Residue replacements in a minibinder against a Mor transcription activator domain-containing protein

The starting design was a 64-residue minibinder that lay against a largely helical surface of its target, a Mor transcription activator domain-containing protein, using its first helix, its third helix and the loop preceding the latter. All structures were computed, and every effect on binding should be read as a prediction drawn from them, with nothing measured.

Target sequence: MELSDETLQQIREMAAALLPPAEIAILISLPAGERSYFCDICRNHHHSPIYEAYHQGRLQTKFELRKTVIKLAKAGSPAAEPLADKYMKEQIIND

Starting design: SLSPRIISPFLFLGASYRRYEAARAAGEVEEFFAADDGGDDELFEPEELKHFAAIAEEIRRAMQ

Backbone model:
């Protein structure tokens, strides 16, 4: 399955909104018979540009949320502190 | 002050924790992880989702 660069960018943006592959397949107007294969590519086809776009979008959101949690904890947010501490401990362990 | 758009990801993902809790209480954890909803499976651990809910509530109170 080959999709245009424009469609790949749409997939990145939709994945950044945390939409599942089944909803992304509908929004990019894939024929119904191709949607299951698209979802399989998103999860299992590690060398596909579709896989990469989907995971880049999700990872971008994960990255932005981690930065926000740390920023809130530095600003004194009691709700953010336990999670920020968890992330910093993971960095030390994986160093 | 924080805008509603800043809290939306925390609110959305915190709601996934409540669905996870409900699924666990009902013995339906396998169905929860099988649901392809994009917000909660391999991207974030349940512990992270719990804290996102707490962060969203803290932000909501600060915006009153």

In helix 1, binder Pro9 and Phe10 met target Leu65, with Phe10 also reaching target Thr68, Val69 and Leu72, while binder Phe12 and Leu13 covered target Leu18. The acidic loop faced target Arg43, Arg58, Lys62 and Lys86. Helix 3 ran along the target from Tyr87 to Ser77. Each variant was compared with the template, meaning the best design at that point, and all replacements were in the binder.

The replacement p.Asp41Gln left predicted affinity about the same, and the template was kept. In the loop, Asp41 had formed a salt bridge with target Arg58, whereas the neutral glutamine found no lasting partner. Binder Asp40 took over the bridge, which may have offset the loss.

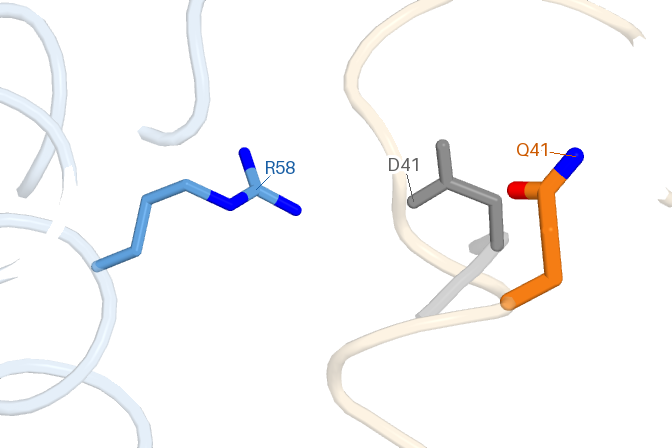
Binder p.Asp41Gln is shown with the old side chain in gray, the new one in orange and target Arg58 in blue. Throughout, dashed lines are the polar contacts of just the one model drawn; the text counts only contacts that most of the models share.

With p.Pro9Arg/p.Asp41Thr/p.Leu43Pro/p.His51Phe, computed binding went down sharply. The variant could not be placed reliably, so its contacts were unknown. Arginine put a charge where Pro9 had met hydrophobic target Leu65, threonine removed the charge paired with target Arg58, and proline may have disturbed the loop's backbone hydrogen bond to target Lys62. Their effects could not be separated from that of replacing His51 in helix 3.

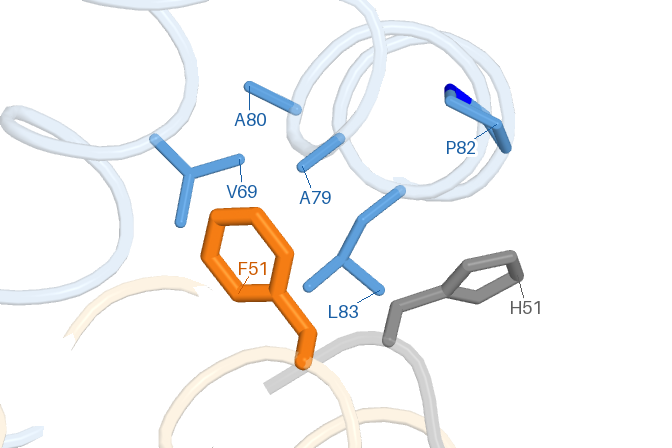
Binder p.His51Phe is shown with target Ala79, Pro82 and Leu83.

The variant p.Phe44Asp was predicted to bind far more weakly. Phe44 had rested against target Lys62 and Leu65, and without it no dependable complex emerged. Although aspartate might seem a suitable partner for lysine, this loop position probably needed a large ring to cover the leucine and the lysine's hydrocarbon stem.

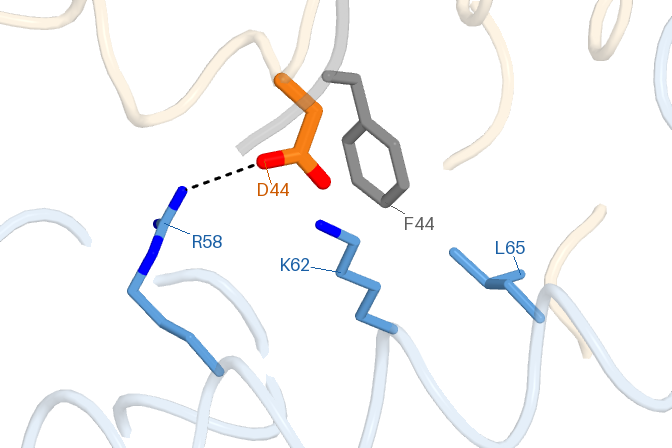
Binder p.Phe44Asp appears beside target Arg58, Lys62 and Leu65.

Predicted affinity fell with p.Phe12Ala/p.Asp36Pro/p.Glu45Ser/p.Phe52Leu. These replacements removed the rings lying on target Leu18 and Leu83, along with the loop charges paired with target Arg43 and Lys86. The new binding arrangement was uncertain, and no single replacement could be blamed.

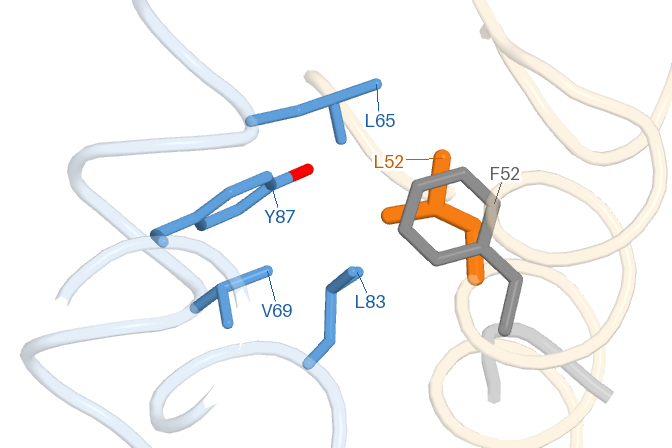
Binder p.Phe52Leu is drawn with target Leu65, Val69, Leu83 and Tyr87.

For p.Phe44Tyr, predicted affinity rose, and the variant became the template. Tyrosine preserved the ring's contact with target Lys62 and Leu65. Nearby, binder Phe52 gained target Leu65, while binder Leu43 ceased to rest on target Lys62. A ring with a polar tip may suit this border between charged and hydrophobic surface, although no new hydrogen bond explained the gain.

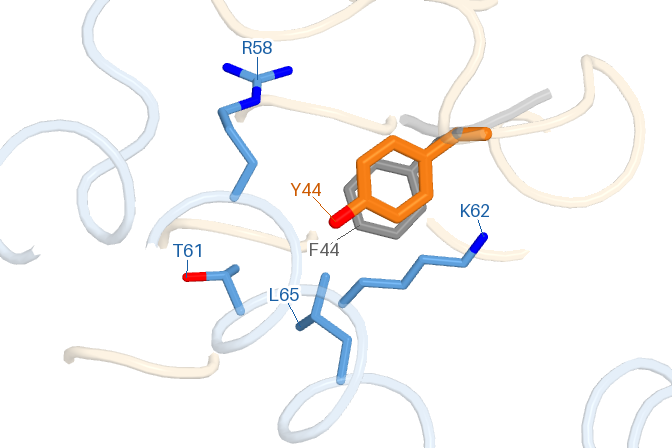
Binder p.Phe44Tyr is shown with target Arg58, Thr61, Lys62 and Leu65.

The combination p.Ser1Gln/p.Phe12Ser/p.Glu48Trp/p.Phe52Val was much less likely to bind, by the model, and yielded no trustworthy structure of the complex. In helix 3, Glu48 had hydrogen-bonded to target Tyr87, and Phe52 had spanned target Leu65 and Leu83. A bulky tryptophan beside a short valine may have fitted poorly there, but the changes at Phe12, which had covered target Leu18, and at the unengaged Ser1 could also have contributed.

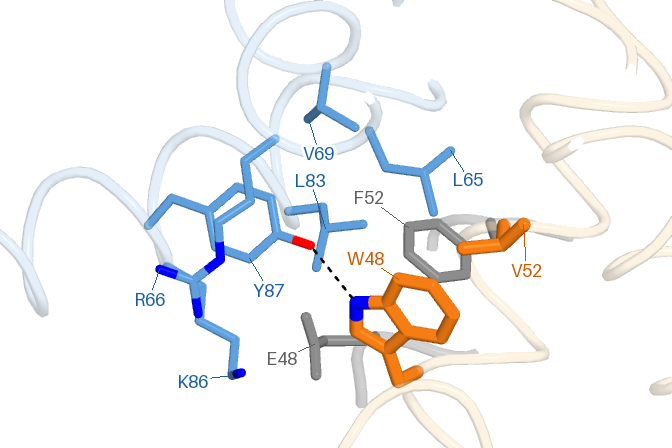
Binder p.Glu48Trp/p.Phe52Val appears with target Leu65, Leu83, Lys86 and Tyr87.

Computed binding was essentially unchanged by p.Gly38Glu, which was not retained. The backbone of Gly38 had hydrogen-bonded to target Arg58; the glutamate only grazed that arginine, and binder Asp41 lost its bridge to it. In possible compensation, binder Asp36 gained a backbone hydrogen bond to target Arg43, and binder Glu48 settled against target Leu83.

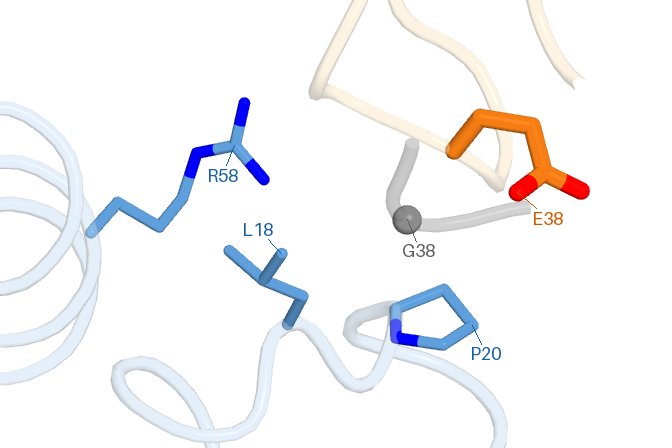
Binder p.Gly38Glu is drawn with target Leu18, Pro20 and Arg58.

The variant p.Pro9Leu was predicted to bind more tightly and became the template, with Tyr44 retained. Proline had touched only target Leu65, whereas leucine also reached target Leu18 and Thr61. Binder Arg5 gained hydrogen bonds to target Thr61 and the backbone of target Ala16, and binder Ile6 met target Leu65 as binder Phe52 left it. The longer hydrophobic side chain probably filled this space better, and removing proline may have eased the seating of helix 1.

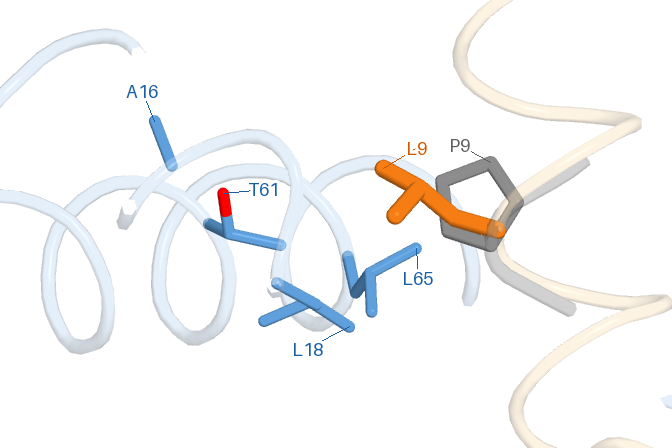
Binder p.Pro9Leu is shown among target Ala16, Leu18, Thr61 and Leu65.

Together, p.Asp40Tyr/p.His51Leu/p.Ala54Leu/p.Glu58Gln were expected to hurt binding. Binder positions 40 and 54 stayed at the fringe of the interface, Leu51 lay on target Pro82 and Leu83 as histidine had, and Gln58 kept the hydrogen bonds to target Ser77 and the Ala79 backbone. Apart from lost packing against that serine, the contacts offered little explanation.

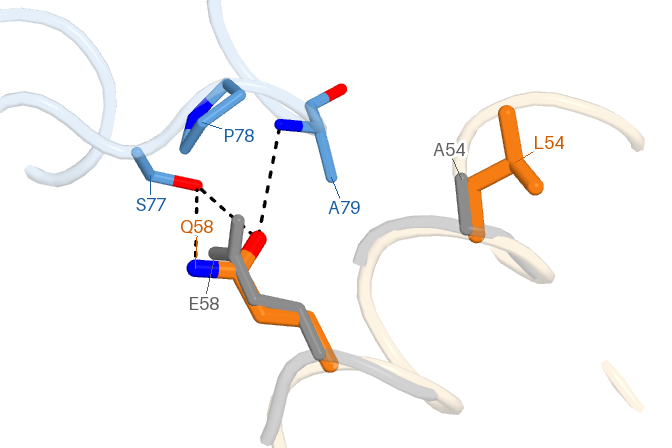
Binder p.Ala54Leu/p.Glu58Gln appears beside target Ser77, Pro78 and Ala79.

On its own, p.Phe52Leu made little difference to predicted affinity, and the template stood. Leucine maintained the contact with target Leu83, suggesting that a ring was dispensable here. Binder Ile55 gained target Val69, while the loop lost its salt bridges from Asp36 and Glu45 and the contact of Tyr44 with target Leu65.

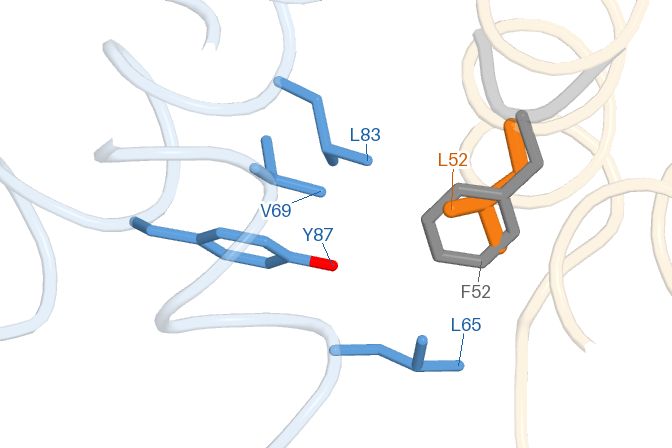
Binder p.Phe52Leu is shown with target Leu65, Val69, Leu83 and Tyr87.

With p.Phe12Ser, computed binding stayed about level, and phenylalanine was kept. The small polar serine gave up this helix 1 position's contact with target Leu18. That contact apparently mattered little, perhaps because binder Leu9 now covered the same residue.

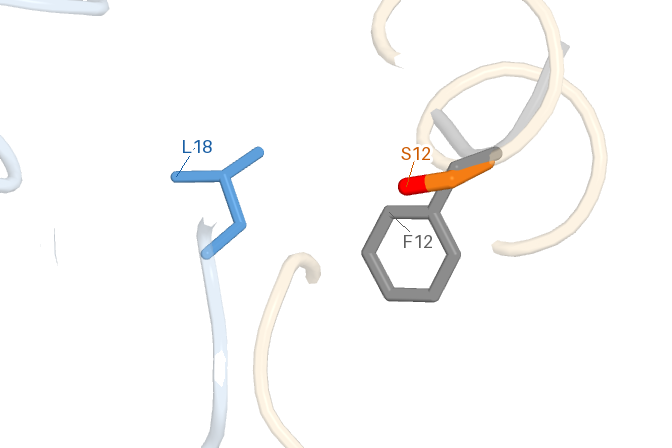
Binder p.Phe12Ser is drawn beside target Leu18.

The replacement p.Glu47Asp was expected neither to help nor to hurt appreciably and was not carried forward. In helix 3, Glu47 had leaned on target Lys86, and the shorter aspartate formed a salt bridge with it. Binder Asp36 meanwhile lost its bridge to target Arg43, so the changes may have cancelled. Exposed ion pairs also often add little, since water competes for both charges.

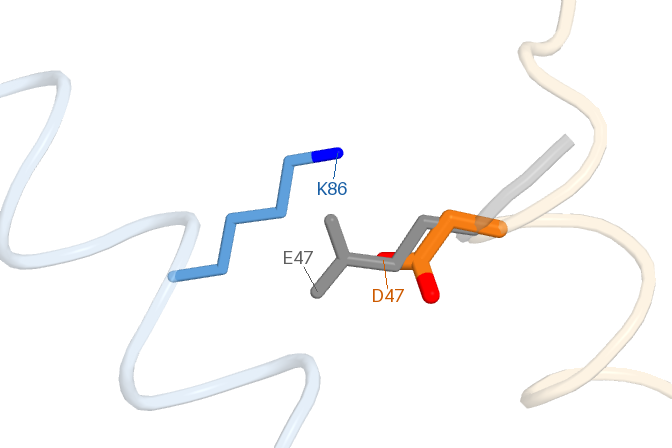
Binder p.Glu47Asp appears with target Lys86.

For p.Gly14Arg/p.Ser16Arg/p.Glu48Thr/p.Phe52Leu, computed binding went up, and all four replacements entered the template. Thr48 exchanged glutamate's hydrogen bond to target Tyr87 for packing against target Leu83, which binder Leu52 also touched. Neither new arginine in helix 1 engaged the target steadily. In the loop, Asp37 gained target Pro20 and Asp41 formed a salt bridge with target Lys62, although binder Leu2 and Phe10 drew back from target Leu72 and binder Ile6 from target Leu65. Since p.Phe52Leu alone had been neutral, the gain presumably required at least one of the others. Threonine's methyl group may have suited Leu83, or replacing glycine may have steadied helix 1.

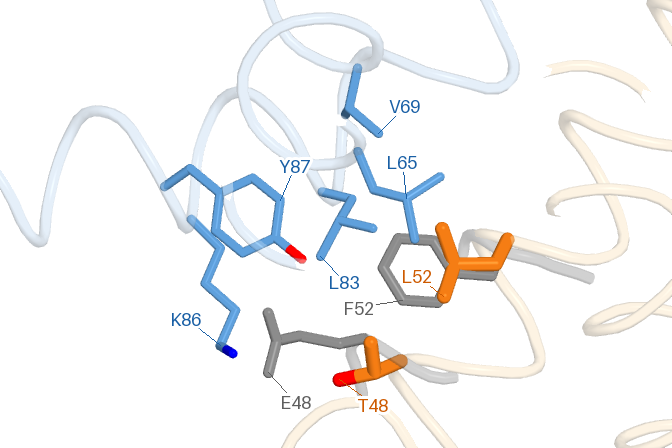
Binder p.Glu48Thr/p.Phe52Leu is shown with target Leu65, Leu83, Lys86 and Tyr87.

The variant p.Leu2Met/p.Asp37Tyr/p.Tyr44Asp/p.Ile55Leu was predicted to bind more weakly. Asp37 had formed a salt bridge with target Arg43 and a hydrogen bond to the backbone of target Ala22, whereas tyrosine merely lay against the arginine. Asp44 substituted a salt bridge for tyrosine's packing and hydrogen bond at target Arg58. Met2 made fuller contact with target Thr68 and Leu72, and Leu55 traded target Val69 for Leu72. The loop replacements were plausible causes, though neither was isolated on this template.

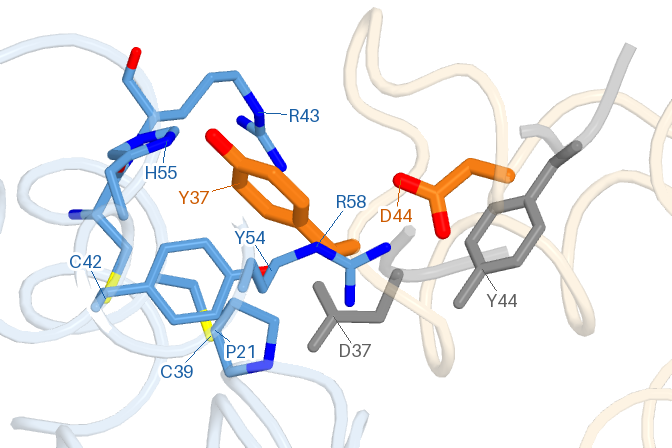
Binder p.Asp37Tyr/p.Tyr44Asp is drawn with target Pro21, Arg43, Tyr54 and Arg58.

Predicted affinity fell steeply with p.Arg5Glu/p.Leu43Glu/p.Leu52Ile/p.Ile55Met. Reversing the charge at binder position 5 removed its hydrogen bonds and its salt bridge to target Glu64, which would tend to repel a glutamate. Binder Glu43 paired with target Arg66 but gave up target Leu18, as did binder Leu9. Ile52 shifted from target Leu83 to Leu65, while Met55 kept isoleucine's partners. Losing the arginine and uncovering Leu18 may both have been costly.

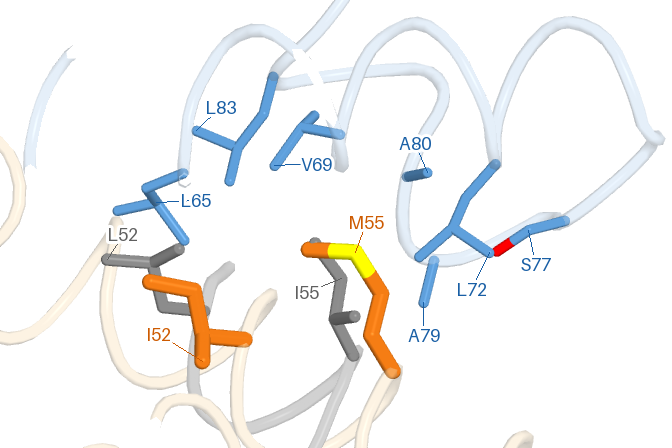
Binder p.Leu52Ile/p.Ile55Met appears with target Leu65, Val69, Ala79, Ala80 and Leu83.

By the model, p.Phe12Tyr/p.Asp41Asn/p.Leu43Arg/p.Leu52Arg made binding far less likely. No convincing placement was found. Asparagine removed the charge that had bridged target Arg58 and Lys62, and arginines replaced leucines that had covered target Leu18, Leu65 and Leu83. Positive charges probably suited these hydrophobic patches and their basic surroundings poorly, although the share of each replacement, including the added hydroxyl at binder position 12, was unresolved.

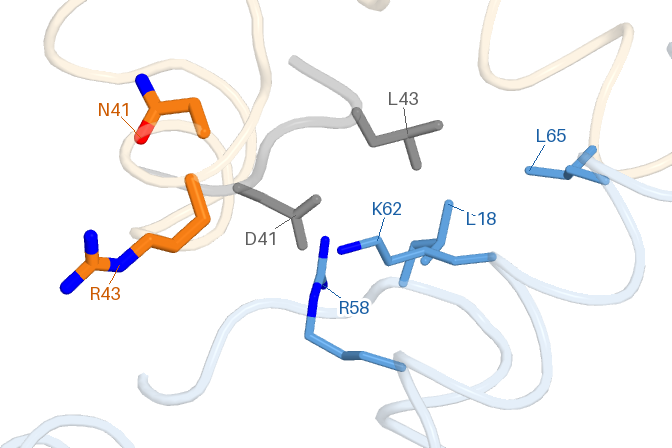
Binder p.Asp41Asn/p.Leu43Arg is laid onto the template's pose, with target Leu18, Arg58, Lys62 and Leu65.

With p.Asp37Phe/p.Leu43Trp/p.Tyr44Glu/p.Glu58Met, computed binding went down. Phe37 touched target Pro21 in place of aspartate's polar contacts, Trp43 exchanged target Leu65 for Arg58, and Glu44 had no stable partner. Met58 reached target Leu72 but lost the hydrogen bonds to target Ser77 and Ala79. Binder Glu42 newly engaged target Arg66 and Tyr87, but the gains apparently did not repay the loss of polar anchors and the Tyr44 ring.

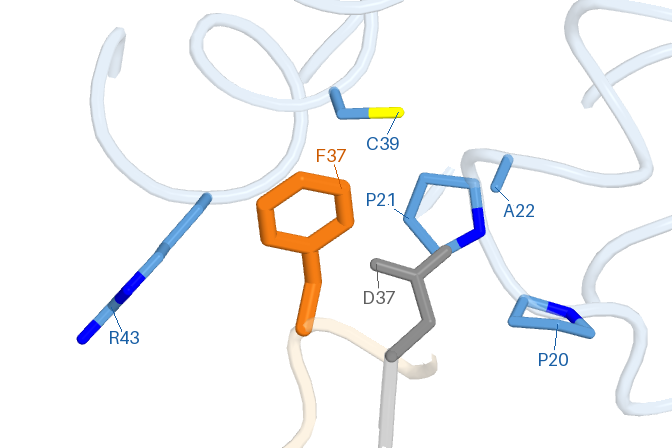
Binder p.Asp37Phe is shown with target Pro20, Pro21, Ala22 and Arg43.

The best design overall carried p.Pro9Leu/p.Gly14Arg/p.Ser16Arg/p.Phe44Tyr/p.Glu48Thr/p.Phe52Leu. It was predicted to bind far more tightly than the starting design, and its interface was modeled with confidence.

Final design: SLSPRIISLFLFLRARYRRYEAARAAGEVEEFFAADDGGDDELYEPETLKHLAAIAEEIRRAMQ

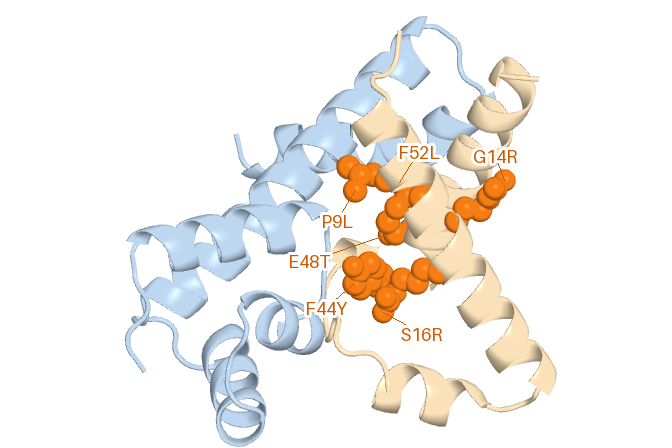
The whole final complex is shown with the target in pale blue, the binder in pale orange and side chains differing from the start as orange spheres.

The predictions favored hydrophobic cover over target Leu18, Leu65, Val69 and Leu83, supplied by binder Leu9, Phe10, Leu43, Leu52 and Ile55, with Thr48 and His51 alongside. Single replacements gave the clearest support for leucine at binder position 9 and an aromatic residue, preferably tyrosine, at position 44. Position 52 accepted leucine or phenylalanine, and position 12 tolerated serine once Leu9 was present.

Around that center, the favored design matched the target's polar groups: binder Arg5 faced target Thr61 and Glu64, binder Asp37 and Asp41 faced target Arg43, Arg58 and Lys62, and binder Glu58 hydrogen-bonded to target Ser77 and Ala79. These preferences rested on contacts and combined replacements and were less certain, and Asp41 had been replaceable in the starting design. The predictions argued most directly against aspartate at binder position 44. More tentatively, they favored avoiding charges at positions 9, 43 and 52, an acid at position 5, and hydrophobic substitutes for the acids at positions 37 and 58.